# Fitting a nanobody to an acidic surface of an OmpR family regulator

A surface rich in carboxylates poses a chemical problem: a binder must displace water from charged groups and offer them something in return. The target here, a DNA-binding response regulator of the OmpR family, presented such a site, with acidic helices beside loops that mixed exposed backbone with nonpolar side chains.

Target sequence: MRKTVLVVEDEFLIAMDLKLLLERHGWWVLGPAASVEEALALMDEELPAVAILDVTLRDGTVSLVAEALRAEDIPFVVASAYDKPEHVGGEILAGAPNVGKPTDQRLLLAALEQAIYRMNGTSLPLDP

Starting nanobody (VHH): QGQLVESGGGLVQPGGSLRLSCADAGDINSRKLMAWYRQAPGKERELVARISYHGRTKYADFVKGRFTISRDNAKSTLYLQMNSLKPEDTAMYYCARRVPRSLSGNAYYWGQGTRVTVSA

Computed backbone of the complex, before any changes:
């Protein structure tokens, strides 16, 4: 069975680095998407199991993707240098795990696995 | 989880129009992708059109601009305006709501369908 992750990131090299990392660890990457419109179009075709959202996009509107993900009950993590990404990208981001920017690879992979595990109806402790 | 209740089907002459409606009763916060599918006798069920909560649409190639999908999120209602109907459009038309994501891929919750017959 496929573990599909949507990657929303407008910096090409960062997006490709994430794609290669995730593929090496058994993920199928949806995207990467460099814009809100591209991310939404990809979700219309196929729902991911989880998403990684870059909060600081050049056009500044990742919140619409987050809204669409929550509407489909799809968990997501954010990649942000800010301690409280919801103050930058909107309240829809509140409570999402923040894997940081620059992103720690082990933290990212763990956060994605934990997000999928919670989606299957079993809760695990979140970061204290 | 509410039921999907289709209406608006019927008998119409070639070139005519029908407007199908689908009420998502009992689900007052339907933020899911919605679609119309059809099935003619002896054929596989096929996508006609789909629309996301935010209004993004996709149409099957055979539609060729004749049909318009729309949704009223406040009323939890999906519509299909069908113009320039052809005998080949004769089918049972089903309203569908995409169910929450699982690792098993996309799935839909189906209505019971409304019949459309296009004949002289």
């Amino acid at each position: 069975m496929r573990k599909t992750v949507l990657v929303v990131e407008d910096e090409f090299l960062i997006a490709m680095d994430l794609k290669l990392l995730l593929e090496r660890h058994g993920w199928w990457v949806l995207g990467p998407a460099a814009s809100v419109e591209e991310a939404l179009a990809l979700m219309d075709e196929e729902l991911p199991a989880v998403a990684i959202l870059d909060v600081t996009l050049r056009d500044g509107t990742v919140s619409l993707v987050a809204e669409a993900l929550r509407a489909e009950d799809i968990p997501f993590v954010v990649a942000s240098a800010y301690d409280k990404p919801e103050h930058v990208g909107g309240e829809i981001l509140a409570g999402a795990p923040n894997v940081g920017k620059p992103t720690d690879q082990r933290l990212l992979l763990a956060a994605l696995e934990q997000a999928i595990y919670r989606m299957n109806g079993t809760s695990l402790p979140l970061d204290p | 989880q509410g039921q999907l209740v289709e209406s608006g089907g019927g008998l119409v002459q070639p070139g005519g129009s029908l407007r199908l409606s689908c009420a998502d009763a009992g689900d007052i916060n339907s933020r899911k992708l919605m679609a119309w599918y059809r099935q003619a006798p002896g054929k596989e069920r096929e996508l006609v059109a789909r629309i996301s909560y935010h209004g993004r649409t996709k149409y099957a190639d055979f539609v060729k601009g004749r049909f318009t999908i729309s949704r009223d999120n406040a009323k939890s209602t999906l519509y299909l305006q069908m113009n320039s109907l052809k005998p080949e459009d004769t089918a049972m038309y089903y309203c569908a709501r995409r169910v929450p994501r699982s690792l098993s891929g996309n799935a839909y919750y189906w209505g019971q369908g409304t019949r459309v017959t296009v004949s002289a």

Residues are numbered sequentially along each chain, not by an antibody scheme. All structures and outcomes were computed, and none was checked by experiment.

At the start, the binder's R50, R56 and K58 in CDR2 faced the target's E37, D44 and E45. CDR1 lay against target residues A71 to D73, and R98 in CDR3 reached between these patches. Each design was made from, and compared with, the best one so far, called the working design.

## 1. L33F and R98E

The substitutions L33F in CDR1 and R98E in CDR3 were strongly disfavored by the calculation. The backbone of L33 had hydrogen-bonded to target E72, while R98 had paired with that carboxylate and bonded to the backbone of target M43 and D44. The variant could not be placed reliably. Repulsion of the new glutamate was a plausible cause, although the effect of L33F could not be separated.

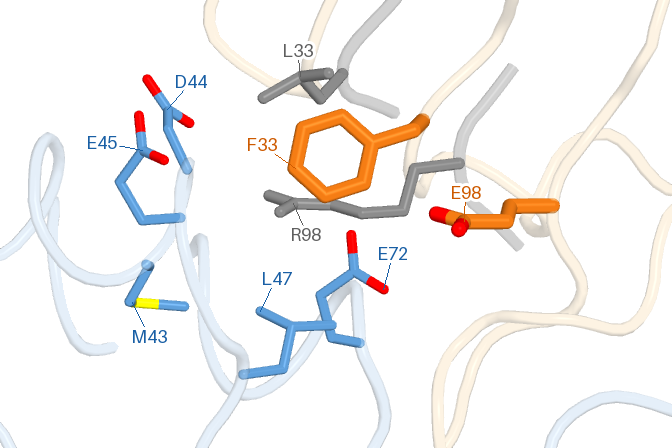
R98E and L33F near target M43, D44, E45, L47 and E72, with old side chains gray, new ones orange and target residues blue. Dashes in these pictures mark polar contacts in a single prediction; the text goes by what most predictions agree on, which may be fewer bonds.

## 2. S102G

With S102G in CDR3, the design ranked higher and became the working design. Neither serine nor glycine kept a stable contact with the target, so direct contacts did not explain the gain. Glycine may have allowed a backbone shape that was harder for serine to adopt.

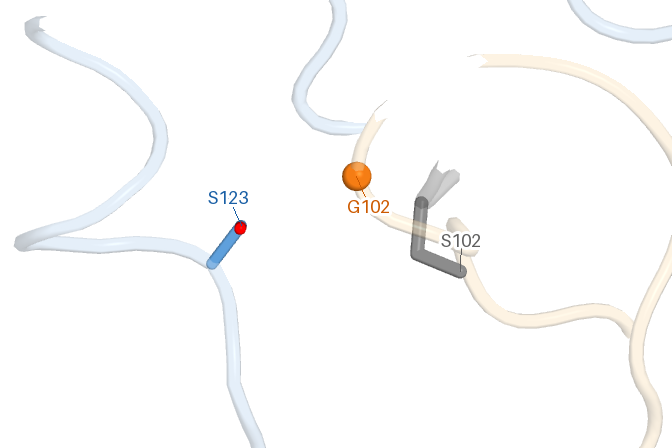
S102G beside target S123.

## 3. K32R and L103S

Combining K32R in CDR1 with L103S in CDR3 was predicted to be harmless but no improvement, and neither was kept. Arginine preserved the salt bridge to target D73 but lost the hydrogen bond to the A71 backbone. Serine gave up leucine's contact with target M1 and its backbone bond to A49, at little apparent net cost.

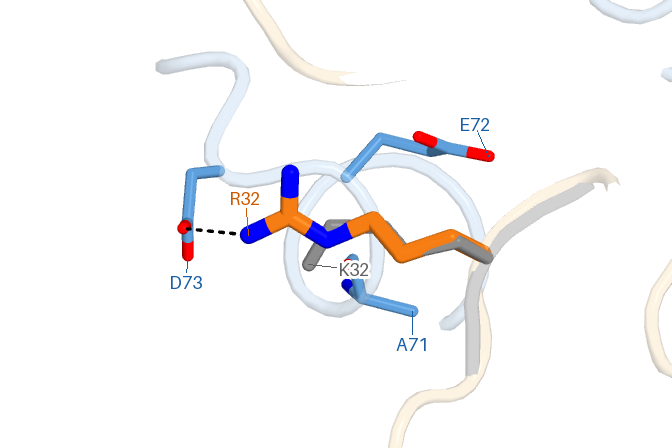
K32R beside target A71, E72 and D73.

## 4. K32T, H54F and S104G

The modelled interaction got much stronger with K32T, H54F and S104G, and all three were carried forward. In CDR2, phenylalanine reached target L40 and L64, nonpolar partners suited to its ring, where histidine had made no lasting contact. T32 lost the salt bridge to target D73, and G104 lost serine's hydrogen bonds to target R2 and T4.

Elsewhere, binder S52 bonded to target D44, and binder Y53 settled against E67 and A68. New packing and a more pliable CDR3 may have outweighed the polar losses, but no single substitution could be credited.

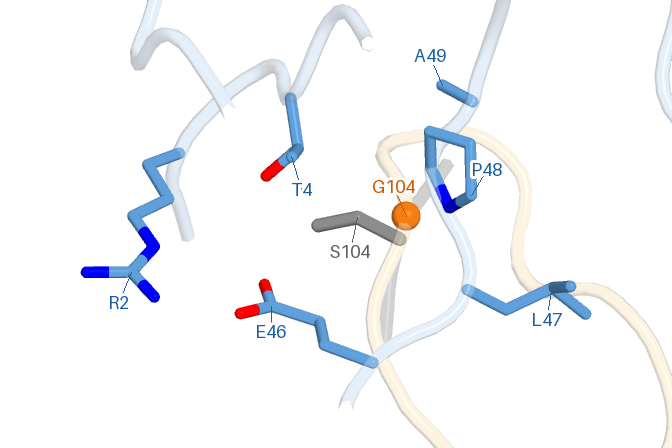
S104G among target R2, T4 and E46 to A49.

## 5. R50N

R50N in CDR2 left the ranking about where it was and was not adopted. Arginine had rested against target D44 and formed a salt bridge with E45, whereas the shorter asparagine held neither. That ion pair seemed dispensable, perhaps because binder K58 could also pair with E45.

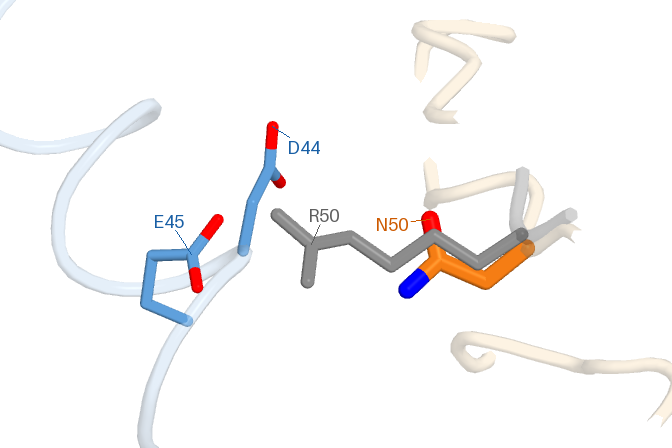
R50N beside target D44 and E45.

## 6. T32K and S52T

Together, T32K and S52T were predicted to be helpful, and both entered the working design. The restored lysine regained its salt bridge to target D73, while threonine in CDR2 lost serine's hydrogen bond to target D44. Neighboring binder residues adjusted: R31 met target A71 and F54 met A68, as Y53 withdrew from that helix. The gain belonged to the pair.

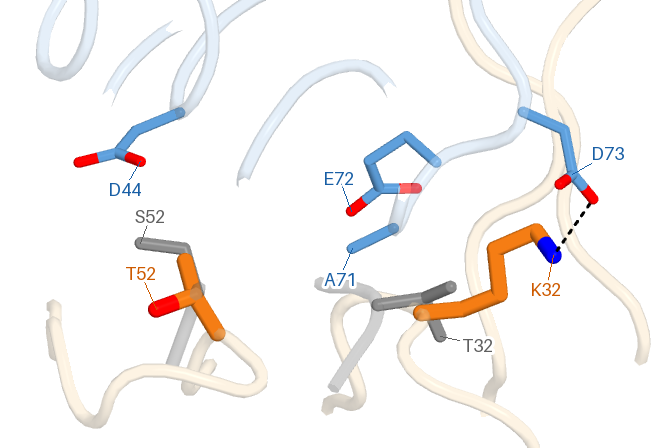
T32K and S52T with target D44, A71, E72 and D73.

## 7. R56W and G105Q

A design carrying R56W in CDR2 and G105Q in CDR3 ranked far lower. R56 had formed salt bridges with target E37 and D44, and G105 had bonded backbone to backbone with target L47. No dependable binding arrangement emerged afterward. Tryptophan removed a complementary charge and glutamine may have crowded a close approach, so either could have been responsible.

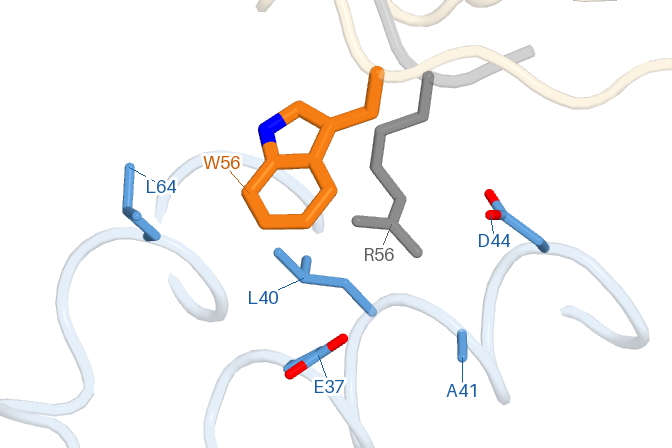
R56W near target E37, L40, A41, D44 and L64.

## 8. I28T and K32N

The calculation was roughly indifferent to I28T and K32N in CDR1, so the working design stood. Position 28 had no persistent target contact before or after. Asparagine only grazed target A71 and E72 and lost the salt bridge to D73, which suggested that this bridge was not essential.

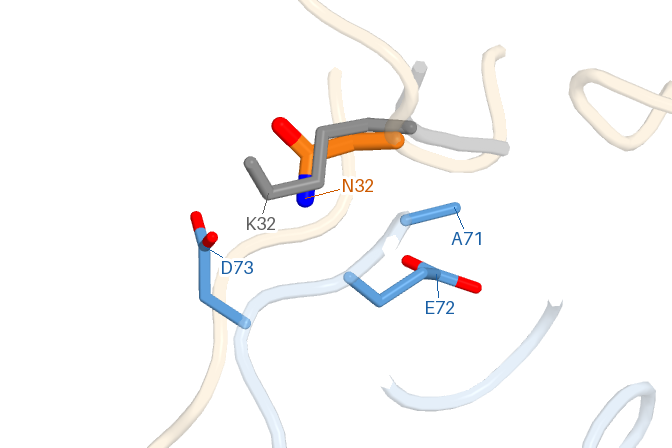
K32N beside target A71, E72 and D73.

## 9. R98F, G102S and L103P

The CDR3 substitutions R98F, G102S and L103P were predicted to be very harmful, and no credible complex was obtained. Phenylalanine could not supply arginine's polar bonds. Proline, with its constrained backbone, replaced a leucine that had touched target M1 and K3 and bonded to the T4 backbone. G102S also undid an earlier gain, so all three were suspects.

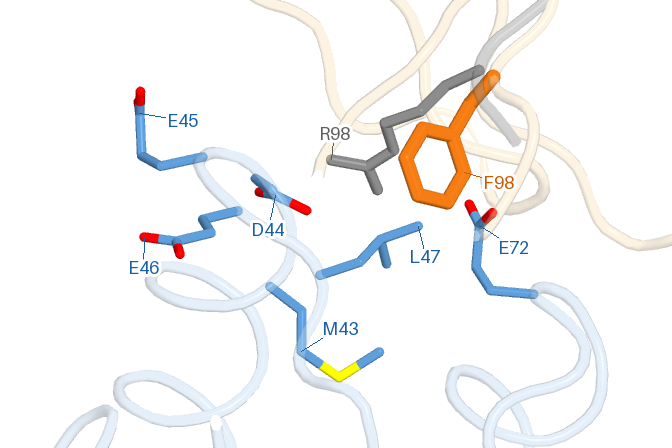
R98F, laid onto the earlier design's pose, near target M43 to L47 and E72.

## 10. L33M, P100G and G104A

With L33M, P100G and G104A, the modelled interaction got weaker. Methionine kept the backbone hydrogen bond to target E72 and added contact with D44. In CDR3, glycine lost proline's nonpolar fit against target L47 and I74, and alanine found no regular partner. The binder also shifted on the target, possibly because the loop had lost proline's support or had to accommodate alanine's methyl group.

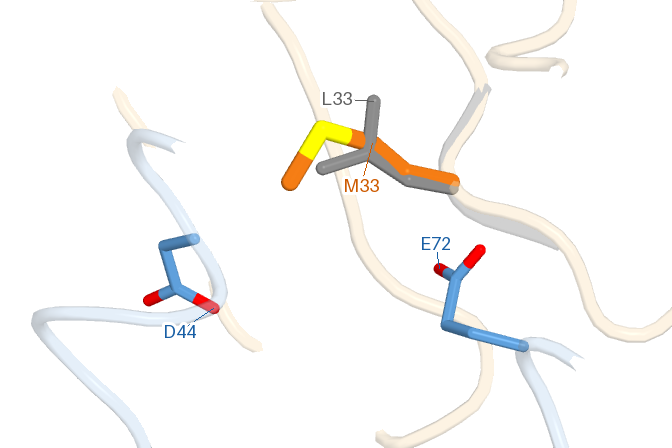
L33M with target D44 and E72.

## 11. R98K and G102L

The calculation strongly disfavored R98K with G102L. Lysine stayed against target L47 and bonded to the E45 backbone, but lost arginine's links to M43, D44 and E72. Leucine gained contact with target I116 and N120. A lysine amine probably could not span the same partners as the broad guanidinium group, though bulk at position 102 may also have hurt.

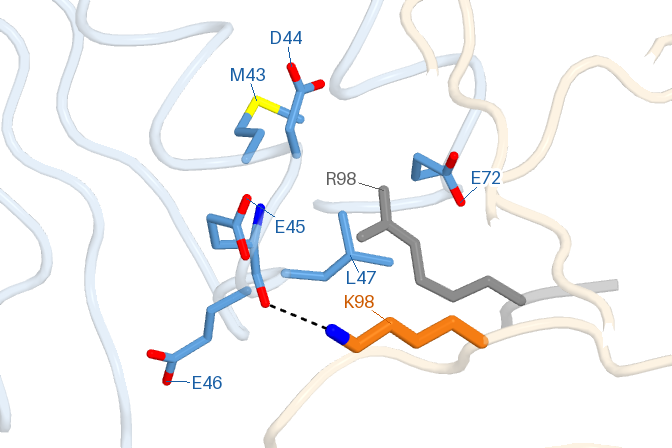
R98K near target M43 to L47 and E72.

## 12. G104Q

G104Q alone ranked far below the working design. Glycine had skimmed target T4 and L47 to A49, whereas glutamine lay against M1. Binder L103 and G105 lost their backbone hydrogen bonds to target T4 and L47, respectively, and binder P100 left L47. The larger side chain apparently kept the loop from lying close to the target's backbone.

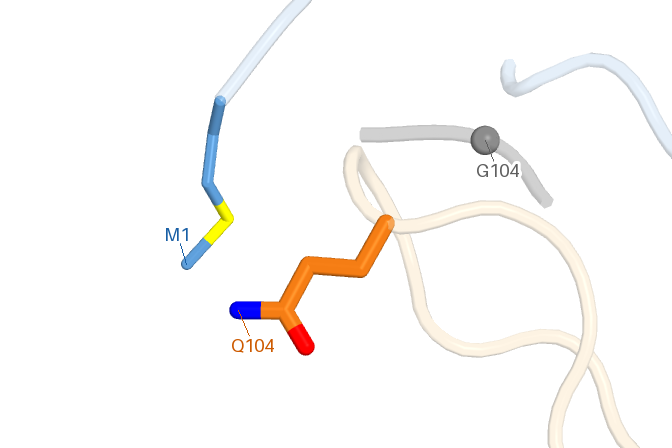
G104Q beside target M1, with the old binder laid onto the new pose.

## 13. K32Y

The substitution K32Y was predicted to be harmful. Tyrosine still touched target E72 but replaced the D73 salt bridge with a hydrogen bond, and binder P100 lost contact with target L47. Since neutral asparagine had been tolerated in design 8, the bulky ring was a likelier cause than the missing charge.

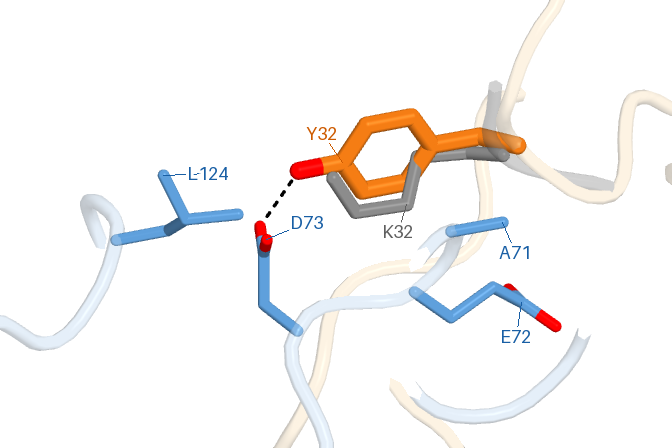
K32Y near target A71, E72, D73 and L124.

## 14. R98F

On its own, R98F made the modelled interaction much weaker. Arginine had linked the backbone of target M43 and D44 with the E72 carboxylate, and with phenylalanine the binder's placement became uncertain. This isolated the importance of position 98, where nearby target L47 apparently offered a nonpolar ring too little to repay the lost polar bonds.

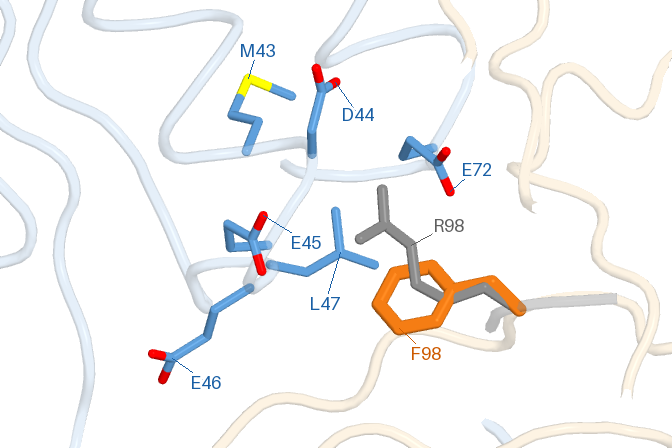
R98F near target M43 to L47 and E72, with the variant superimposed on the earlier design's pose.

## 15. I28T, K32R and G104S

The combination of I28T, K32R and G104S ranked lower. Position 28 remained outside the interface, and arginine kept the salt bridge to target D73. Serine recovered hydrogen bonds to target R2 and T4, but binder L103 switched its backbone bond from target T4 to A49, and binder P100 left L47. These changes in CDR3 pointed toward G104S, without isolating it.

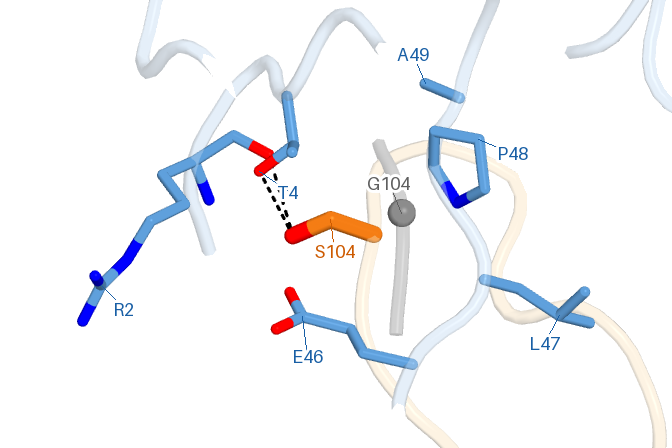
G104S among target R2, T4 and E46 to A49.

## 16. R31E, F54Y and G102L

R31E, F54Y and G102L were jointly disfavored by the calculation. Glutamate kept the contact with target A71 but brought negative charge toward an acidic surface. Tyrosine merely brushed target E67, where phenylalanine had covered E67, A68 and A71. Leucine's new contacts with target M119, N120 and L126, and its backbone bond to P125, did not yield a net gain.

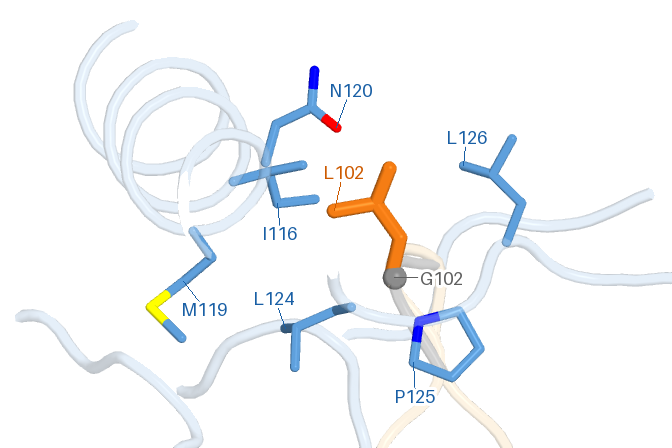
G102L near target I116, M119, N120 and L124 to L126.

## 17. G102H

The single substitution G102H was predicted to be very harmful. Glycine had made only glancing contacts, while histidine leaned on target M119 and the binder shifted. Binder R98 lost its bond to the target D44 backbone, and binder P100 left L47 and I74. Although binder R101 gained hydrogen bonds, accommodating the ring seemed to cost more valuable contacts.

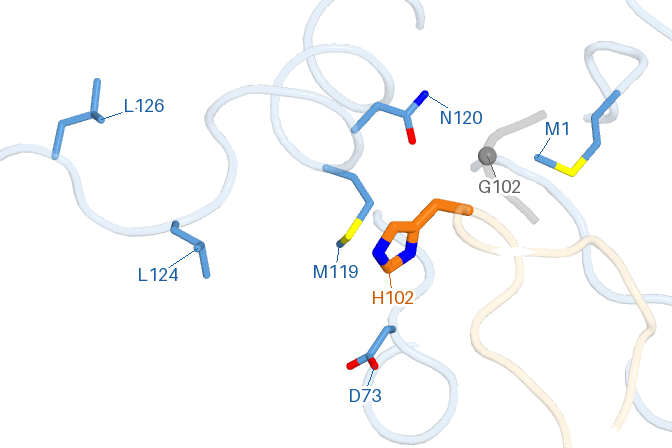
G102H near target M1, D73, M119, N120, L124 and L126.

## 18. K32R

K32R by itself ranked about level with the working design and was not retained. Arginine kept lysine's salt bridge to target D73 and added both an ion pair and a backbone hydrogen bond with E72. The extra polar contacts brought no clear benefit, perhaps because water competed for them.

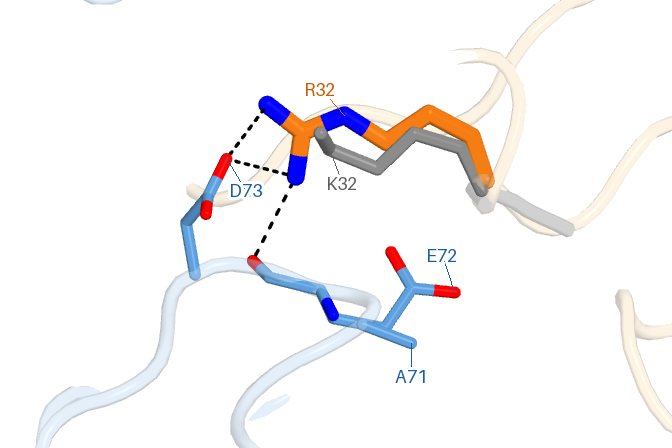
K32R with target A71, E72 and D73.

## What the target asked of a binder

Design 6 was the best overall and ranked far above the start, with a confidently predicted interface. It carried S52T, H54F, S102G and S104G, position 32 having returned to lysine.

Final sequence: QGQLVESGGGLVQPGGSLRLSCADAGDINSRKLMAWYRQAPGKERELVARITYFGRTKYADFVKGRFTISRDNAKSTLYLQMNSLKPEDTAMYYCARRVPRGLGGNAYYWGQGTRVTVSA

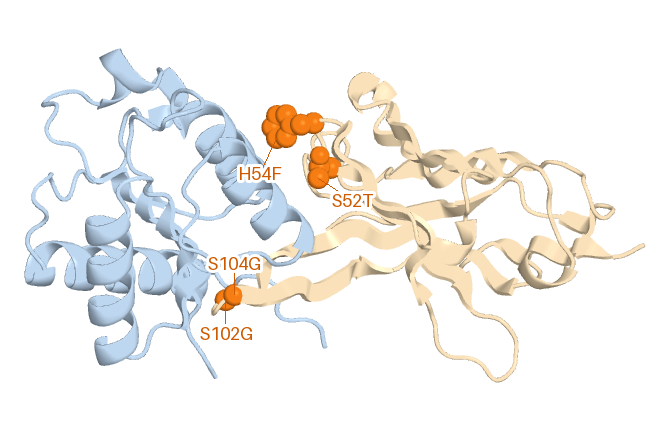
The whole final complex, with the target pale blue, the binder pale orange and side chains that differ from the start as orange spheres.

The predictions favored positive charge in particular places. The clearest was arginine at binder position 98, joining the target's M43 and D44 backbone to E72, and every design that replaced it ranked far lower. Arginine at 56, facing target E37 and D44, also appeared valuable, though it was never changed alone. Binder position 50 tolerated asparagine, and position 32 accepted lysine, arginine or, alongside I28T, asparagine, while tyrosine was disfavored.

Around these charges, the favored design placed phenylalanine 54 against the target helix at E67, A68 and A71, and proline 100 against target L47 and I74, although the evidence for both came from combined substitutions. In CDR3, the predictions favored glycine at 102 and 104, probably because it let the loop lie close enough for L103 and G105 to pair with the target's backbone. They argued against bulky side chains at either glycine, even ones that made new contacts of their own.